Mutating a nanobody against UniProt Q6MZZ7

The target is the protein Q6MZZ7, or one domain of it: TFKDETFPAADSSIGQKLLQEKRLSNVIWKRPQDLPGGPPHFILDDISRFDIQQGGAADCWFLAALGSLTQNPQYRQKILMVQSFSHQYAGIFRFRFWQCGQWVEVVIDDRLPVQGDKCLFVRPRHQNQEFWPCLLEKAYAKLLGSYSDLHYGFLEDALVDLTGGVITNIHLHSSPVDLVKAVKTATKAGSLITCATPSGPTDTAQAMENGLVSLHAYTVTGAEQIQYRRGWEEIISLWNPWGWGEAEWRGRWSDGSQEWEETCDPRKSQLHKKREDGEFWMSCQDFQQKFIAMFICSEI

The starting nanobody, numbered sequentially, is: QVQLVESGGGLVQPGGSLRLSCAASGFTTSRFRSYTLGWFRQAPGQGLEAVAAITSSGGRTYYADSVKGRFTISRDNSKNTLYLQMNSLRAEDTAVYYCAAHPGYGSYYTELYDYWGQGTLVTVSS

The two are predicted to dock like this:
């Protein structure tokens, strides 16, 4: 099986920043076949943002962009290609990124850094052994230099690196914006949409009492005008790349909130899927108060 | 409220060097370390141009193509200070330089920066 000598299964590929911050030594690297669970898959079911679960690097800026990318078949096919752990498998995987005006192929082996039986960084979803997100994160780490180079980046860079597109940025506190129209128009055009919370009281991403994470990037997944009581409210859906079982918004329109029980909108069962998968709705008013920036990355 | 004060500007000959500093104070809800910081400049009769930016953790930097390789952005979180080391200066670097802070995840777009200094003039001429 392939062993990549330019991005080896060694501490140099993790980088000193994360080794020191996480106090890691003698990190073990394993191929997916050597992890517990069933046979590994590159893609097990359809590609979805819910296959992604952020690990030890603060790379939500990349993973939020990736979450949005999963909704665009042309970009995900371009990035992920057709690969498997069975047909002509040799422990080699490849991905494409946009760099300096052109698509560049990044080749990796499938040795992943682990602690015990658990991936240190992006983790495969539950026990289904689906590895495309882990391998894509490794490829991006190789492109940037190391896993440490994923630790806090610029939101614009991930969006451009995945698409070659053009960024429209919105300061949510200083710009009047019709959020529902903007999100619907961008989604229909296949654009990637991410957003970010401001800093909290610490200098790291941290779950807050209201269920949002400070200093963190989210995927914008939809927006709707919904019937509520004797009027209409605007709501926006977000996905937290921390993934399953992690903090979600606890305010208005959150999962299980009174607003969902009270709405008579005929679409409520379609819009409100009560799962702890990191996706949630909130009012657009709360969104503009709690978030500071939104980014739309569009094809030229 | 957050205040930013630039210093270190002045007159310098082509090929020379300057080091700009930006002292930050007034943080009440977030620490200096958690801000994305940037240097921006405005030449006479022109709009603002992003020069360099540095993430809240300090792990990544951005540089405009016109300054890459010549300018270095850095931060000292213990002193709440942002720096711009400018080497191999050219006449086209003449501008008022502003430091700015964004209380959130990394960006280098001017529209996202909430706090701005008053600026320091850098003149490059013989």
């Amino acid at each position: 099986t392939f062993k990549d000598e330019t991005f080896p299964a060694a501490d140099s590929s993790i980088g000193q920043k994360l080794l020191q911050e996480k106090r890691l030594s003698n990190v073990i690297w394993k191929r997916p076949q050597d992890l517990p669970g069933g046979p590994p898959h590159f893609i097990l079911d359809d590609i979805s943002r819910f296959d992604i679960q952020q690990g030890g690097a603060a790379d939500c800026w990349f993973l939020a962009a990736l979450g949005s990318l999963t909704q665009n078949p042309q970009y995900r096919q371009k990035i992920l290609m057709v690969q498997s752990f069975s047909h002509q498998y040799a422990g080699i995987f490849r991905f494409r990124f946009w760099q300096c005006g052109q698509w560049v192929e990044v080749v990796i082996d499938d040795r992943l850094p682990v602690q015990g039986d658990k991936c240190l960084f992006v983790r495969p979803r539950h026990q289904n052994q689906e590895f495309w997100p882990c391998l894509l994160e490794k490829a991006y780490a190789k492109l940037l230099g190391s896993y440490s180079d994923l630790h806090y980046g610029f939101l614009e860079d991930a969006l451009v690196d995945l698409t070659g597109g053009v960024i429209t940025n919105i300061h949510l506190h200083s710009s009047p914006v019709d959020l529902v129209k903007a999100v619907k128009t961008a989604t229909k055009a296949g654009s990637l949409i991410t957003c970010a919370t401001p800093s909290g009281p610490t200098d790291t991403a941290q779950a807050m009492e209201n269920g949002l994470v400070s200093l963190h990037a989210y995927t914008v997944t939809g927006a709707e005008q919904i019937q509520y009581r004797r009027g209409w409210e605007e709501i926006i859906s977000l996905w937290n790349p921390w993934g399953w079982g992690e903090a979600e918004w606890r305010g208005r329109w959150s999962d299980g909130s009174q607003e969902w029980e009270e709405t008579c909108d005929p679409r409520k069962s379609q819009l409100h899927k009560k799962r702890e998968d990191g996706e949630f709705w909130m009012s657009c008013q709360d969104f503009q108060q709690k978030f500071i920036a939104m980014f739309i990355c569009s094809e030229i | 409220q957050v205040q930013l004060v630039e210093s270190g500007g002045g007159l310098v000959q082509p090929g020379g060097s300057l080091r700009l500093s930006c002292a930050a104070s007034g943080f009440t809800t977030s620490r200096f370390r958690s801000y994305t910081l940037g240097w921006f400049r405005q030449a006479p009769g022109q709009g603002l141009e992003a020069v360099a930016a540095i993430t809240s953790s300090g792990g990544r930097t951005y540089y405009a193509d016109s300054v890459k390789g010549r300018f270095t952005i850095s931060r000292d979180n213990s002193k709440n200070t942002l720096y711009l080391q400018m080497n191999s200066l050219r006449a086209e670097d003449t501008a008022v330089y502003y430091c700015a802070a964004h209380p959130g995840y990394g960006s280098y777009y001017t529209e996202l920066y909430d706090y701005w200094g008053q600026g320091t003039l850098v003149t490059v001429s013989s």

Every structure and binding outcome here is computed, not measured.

1. Q: What happens with tyrosine in place of the binder's Ser30 (CDR1), histidine in place of Gly58 (CDR2) and threonine in place of Ser107 (CDR3)?
A: Predicted affinity falls, so the starting design remains the reference, the best so far. Tyr30 rests against target Pro198 and Ser199 but gives up serine's hydrogen bonds to the target backbone. His58 reaches target His151, while binder Ser57 loses target Lys17 and Tyr152. Thr107 keeps a hydrogen bond to target Glu156. The new packing may not repay the lost bonds.

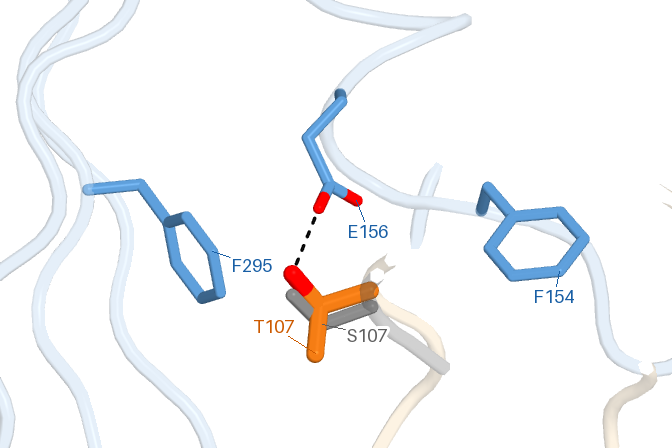
Threonine in place of Ser107 near target Phe154, Glu156 and Phe295, with the old side chain gray, the new orange and the target blue. Each close-up shows one of several predicted models, with close polar atoms joined by dashes; a bond that most other predictions lack is treated as absent in the text.

2. Q: What about threonine in place of both Arg31 (CDR1) and Ser107?
A: Predicted binding is about level, and the reference stays. Either residue at 31 only grazes target Pro201. Thr107 retains a hydroxyl and the bond to target Glu156, which may explain the tolerance.

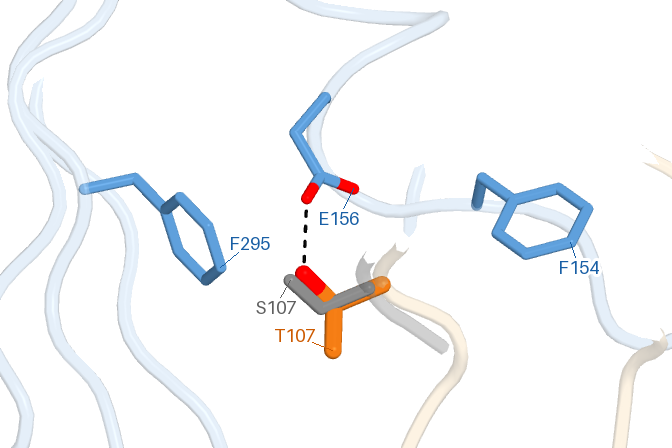
Threonine in place of Ser107, beside target Phe154, Glu156 and Phe295.

3. Q: How does histidine in place of Gly58 fare with methionine in place of Leu112 (CDR3)?
A: The pair is strongly disfavored by the calculation and dropped. The binder shifts, with His58 meeting target Lys17, Ser148 and Asp149. Met112 lacks leucine's contacts with target Asn169, His171 and Ala293, and binder Arg33 loses its salt bridge to target Asp203. Both rounds with His58 suggest that glycine's smallness or flexibility matters, though neither isolates it.

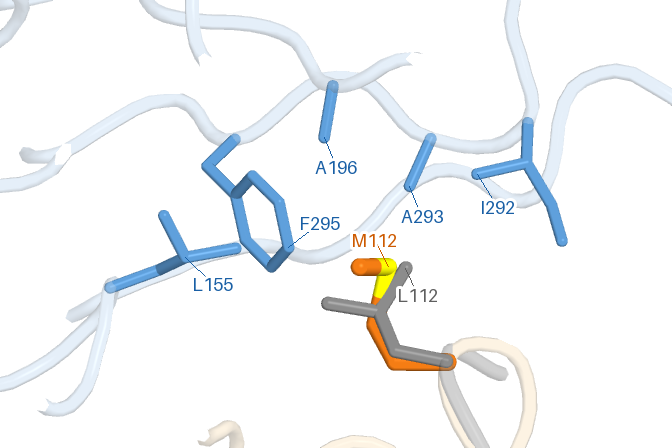
Methionine in place of Leu112 near target Leu155, Ala196 and Phe295, with the old binder overlaid on the new pose.

4. Q: What comes of threonine in place of Arg31 with asparagine in place of Ser56 (CDR2)?
A: The calculation has no real preference, and neither is kept. Ser56 only skims target Tyr152 and Leu215, whereas the longer Asn56 hydrogen-bonds to the backbone of target Asp203. Binder Ser30 loses its bond to target Gly200, perhaps offsetting this.

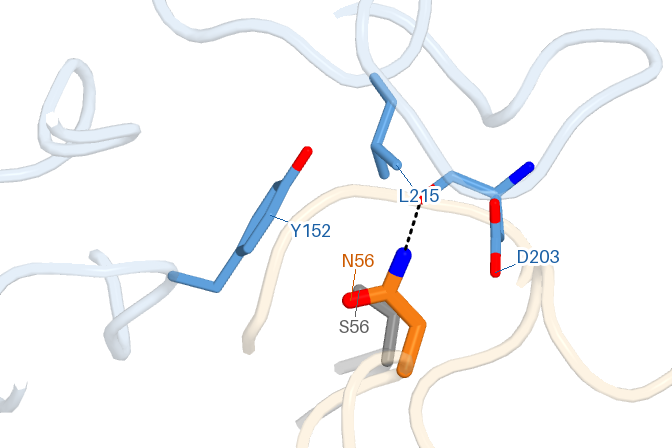
Asparagine in place of Ser56, near target Tyr152, Asp203 and Leu215.

5. Q: And threonine in place of Arg31 with aspartate in place of Gly59 (CDR2)?
A: This is a predicted loss, so the reference stands. Asp59 forms a salt bridge with target Lys17, which glycine hardly reached, but binder Ser34 and Thr55 lose some packing. Since Thr31 appears in neutral rounds, aspartate is the likelier cause, possibly by restricting the loop.

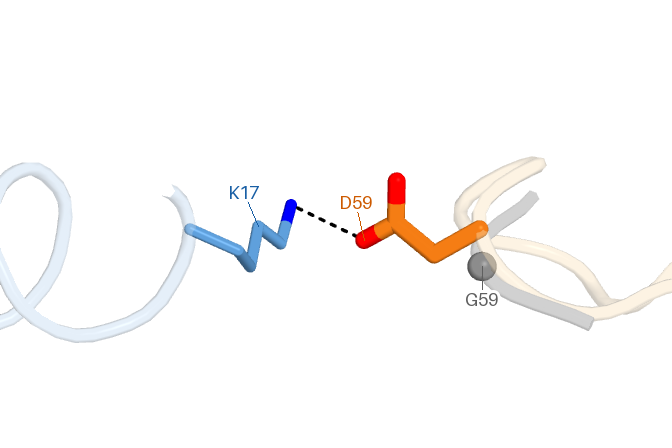
Aspartate in place of Gly59, beside target Lys17.

6. Q: What follows from histidine in place of Ser56, aspartate in place of Glu111 (CDR3) and methionine in place of Leu112?
A: Predicted affinity rises, and this becomes the reference. His56 lies against target Tyr152, Asp203 and Leu215 and bonds to the Asp203 backbone, apparently filling space that serine left open. Flexible Met112 keeps leucine's contacts on the target strands and adds Ile170. Asp111, like glutamate, stays peripheral. Fuller packing plausibly helps, but no single mutation can be credited.

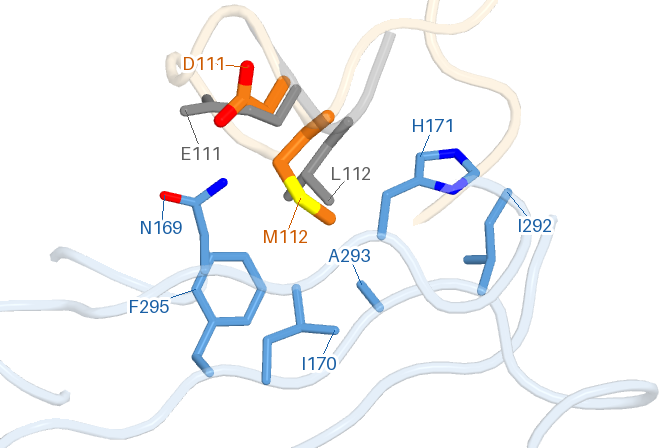
Methionine in place of Leu112 and aspartate in place of Glu111, near target Asn169, Ile170, His171 and Phe295.

7. Q: How about lysine in place of Arg60 (CDR2) and isoleucine in place of Ser107?
A: A large predicted loss rules them out. In the reference, Arg60 touches target Leu144 and pairs with Asp157, while Ser107 sits near target Glu156. The mutant cannot be placed reliably, so its contacts offer no explanation.

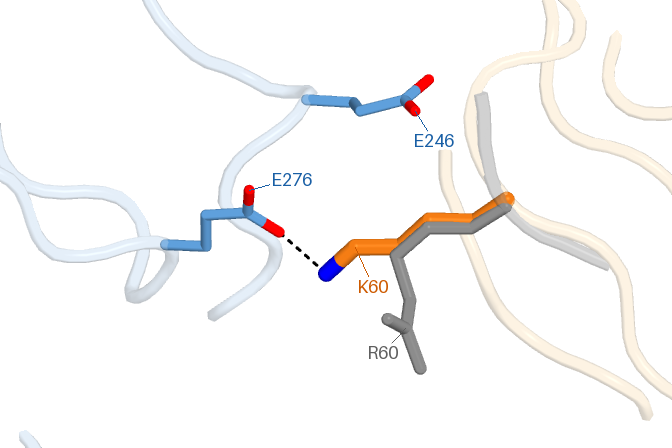
Lysine in place of Arg60, with target Glu246 and Glu276 and the old binder overlaid on the new pose.

8. Q: What of serine in place of Thr29, tyrosine in place of Ser30 and threonine in place of Ser34 (all CDR1), with proline in place of Thr110 (CDR3)?
A: Predicted affinity hardly moves, and none is adopted. Tyr30 and Thr34 engage the target loop from Ser199 to Asp203 more closely than the serines did, while residues 29 and 110 make no lasting contact. Binder Arg60 loses its salt bridge, which may cancel the benefit.

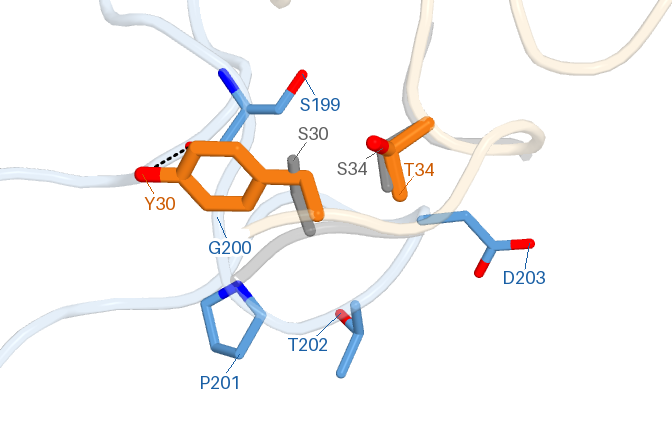
Threonine in place of Ser34 and tyrosine in place of Ser30, along target Ser199 to Asp203.

9. Q: What if Tyr30, Thr34 and Pro110 come with proline in place of Arg31 and tyrosine in place of Ser57 (CDR2)?
A: There is a slight predicted gain, and all five enter the reference. Ser57 packed only against target Tyr152, but the larger Tyr57 also reaches Lys17, His151 and Glu21, hydrogen-bonding to the last. Pro31 meets target Pro201, and Thr34 bonds to target Ser199. Comparison with round 8 points to Tyr57 or Pro31, although residue 29 also differs.

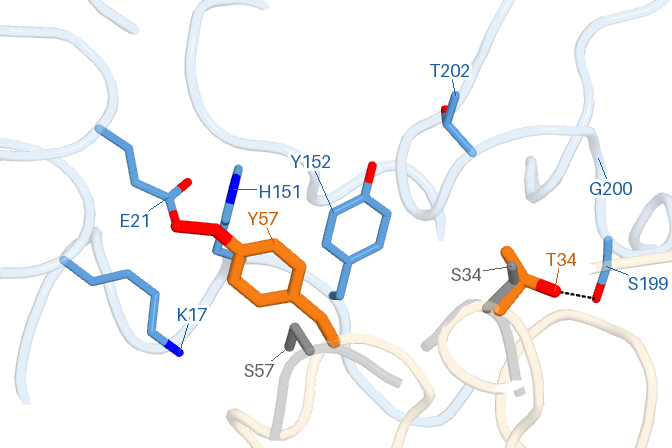
Tyrosine in place of Ser57 and threonine in place of Ser34, with target Lys17, Glu21, Tyr152 and Ser199.

10. Q: How does the design respond to lysine in place of Arg60 and tryptophan in place of Met112?
A: They are predicted to impair binding greatly and are discarded. Lys60 stays against the target but, despite its charge, lacks arginine's bridge to Asp157. Trp112 leaves the target strand at Asn169 to His171 for Leu155 and Ile292, perhaps because its ring is too bulky. Either could be responsible.

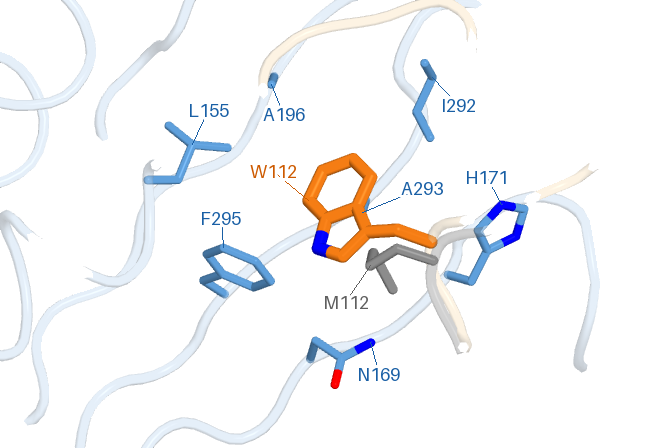
Tryptophan in place of Met112, among target Leu155, Asn169, His171, Ile292 and Phe295.

11. Q: What results from tryptophan in place of Arg60 and tyrosine in place of Pro103 (CDR3)?
A: Predicted affinity falls sharply, and the reference holds. No dependable pose emerges, so any reason is conjecture. Tryptophan cannot form arginine's salt bridge, and losing proline may loosen the backbone that bonds to target Ser199.

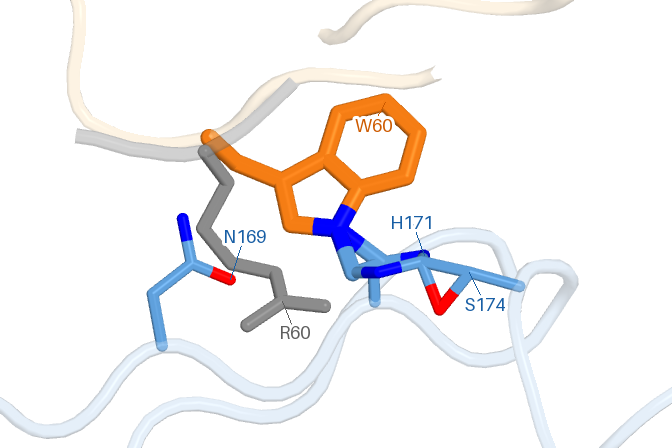
Tryptophan in place of Arg60, with target Asn169, His171 and Ser174 and the old binder overlaid on the new pose.

12. Q: What about serine in place of Thr29 with threonine in place of Ser107?
A: The pair is slightly favored by the calculation and joins the reference. Residue 29 still has no stable contact, and 107 still bonds to target Glu156, so their own contacts do not explain it. Elsewhere, binder Tyr57 reaches target Asp203, and binder Pro103 adds a bond to target Ser199.

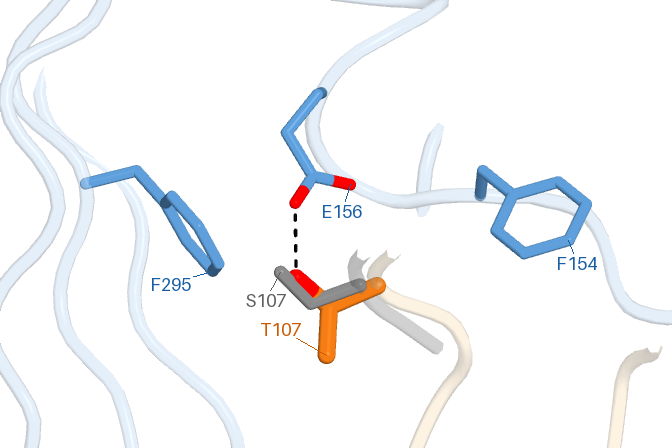
Threonine in place of Ser107, next to target Phe154, Glu156 and Phe295.

13. Q: What is the effect of isoleucine in place of Tyr30, methionine in place of Thr55 (CDR2) and alanine in place of Thr107?
A: The set is predicted to impair binding and is not kept. Ala107 has no hydroxyl for target Glu156, Ile30 loses target Gly200, and binder Thr34 loosens its hold on the same target loop. Met55 covers target Gly153 and Phe154 as threonine did. The lost polar contacts are a plausible cause.

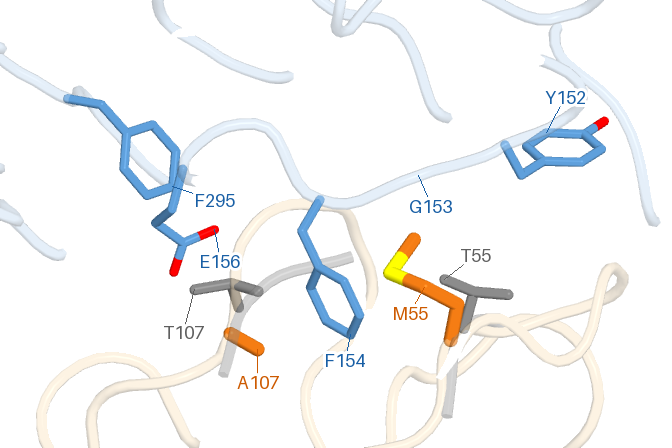
Methionine in place of Thr55 and alanine in place of Thr107, near target Gly153, Phe154 and Glu156.

14. Q: How does aspartate in place of Gly59 do with isoleucine in place of His102 (CDR3)?
A: The calculation disfavors them, leaving the reference unchanged. Ile102 contacts target Ile292 as histidine did. Asp59 again pairs with target Lys17, and again CDR1 loses packing, here on target Pro201 and Asp203. The new bridge may carry a cost elsewhere.

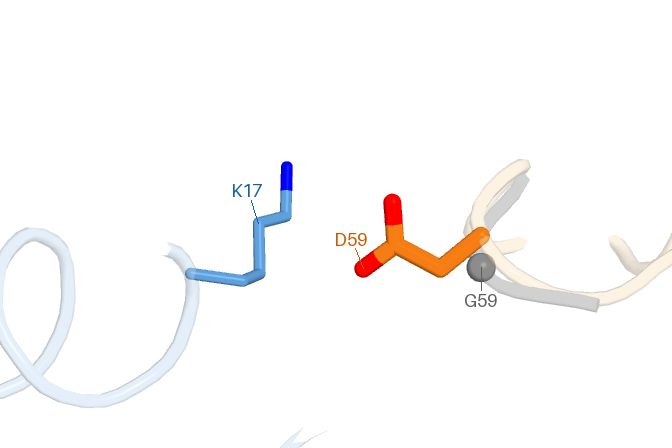
Aspartate in place of Gly59, with target Lys17.

The best design, from round 12, is predicted to bind far better than the start, with a confidently modelled interface: QVQLVESGGGLVQPGGSLRLSCAASGFTSYPFRTYTLGWFRQAPGQGLEAVAAITHYGGRTYYADSVKGRFTISRDNSKNTLYLQMNSLRAEDTAVYYCAAHPGYGTYYPDMYDYWGQGTLVTVSS

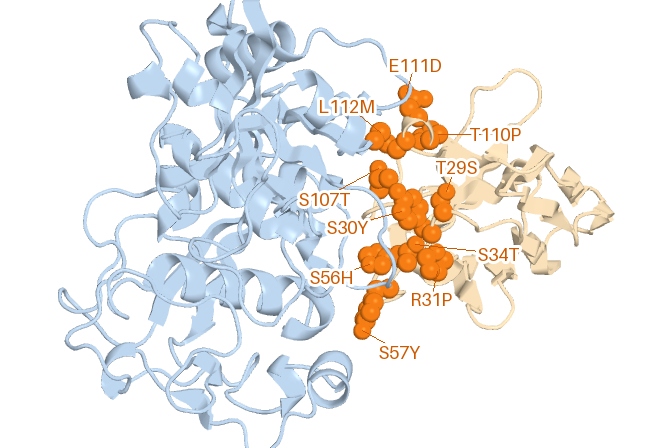
The final complex, with the target pale blue, the binder pale orange and mutated side chains as orange spheres.

The predictions favor an aromatic CDR3 core, present from the start and never varied: Tyr105 against target Trp61, Tyr152 and His216, with Tyr108 and Tyr109 around target Glu156. They also favor a small hydroxyl side chain at binder position 107 and a flexible hydrophobic one at 112. In CDR2, they favor hydrogen-bonding rings at 56 and 57 around target Tyr152, and arginine at 60 for target Asp157. In CDR1, Tyr30, Pro31, Arg33 and Thr34 hold the target loop from Ser199 to Asp203. Replacing binder Gly58, Gly59, Arg60 or Pro103, removing the hydroxyl at 107 and putting tryptophan at 112 all accompany predicted losses and seem best avoided, though each is tested only alongside other mutations.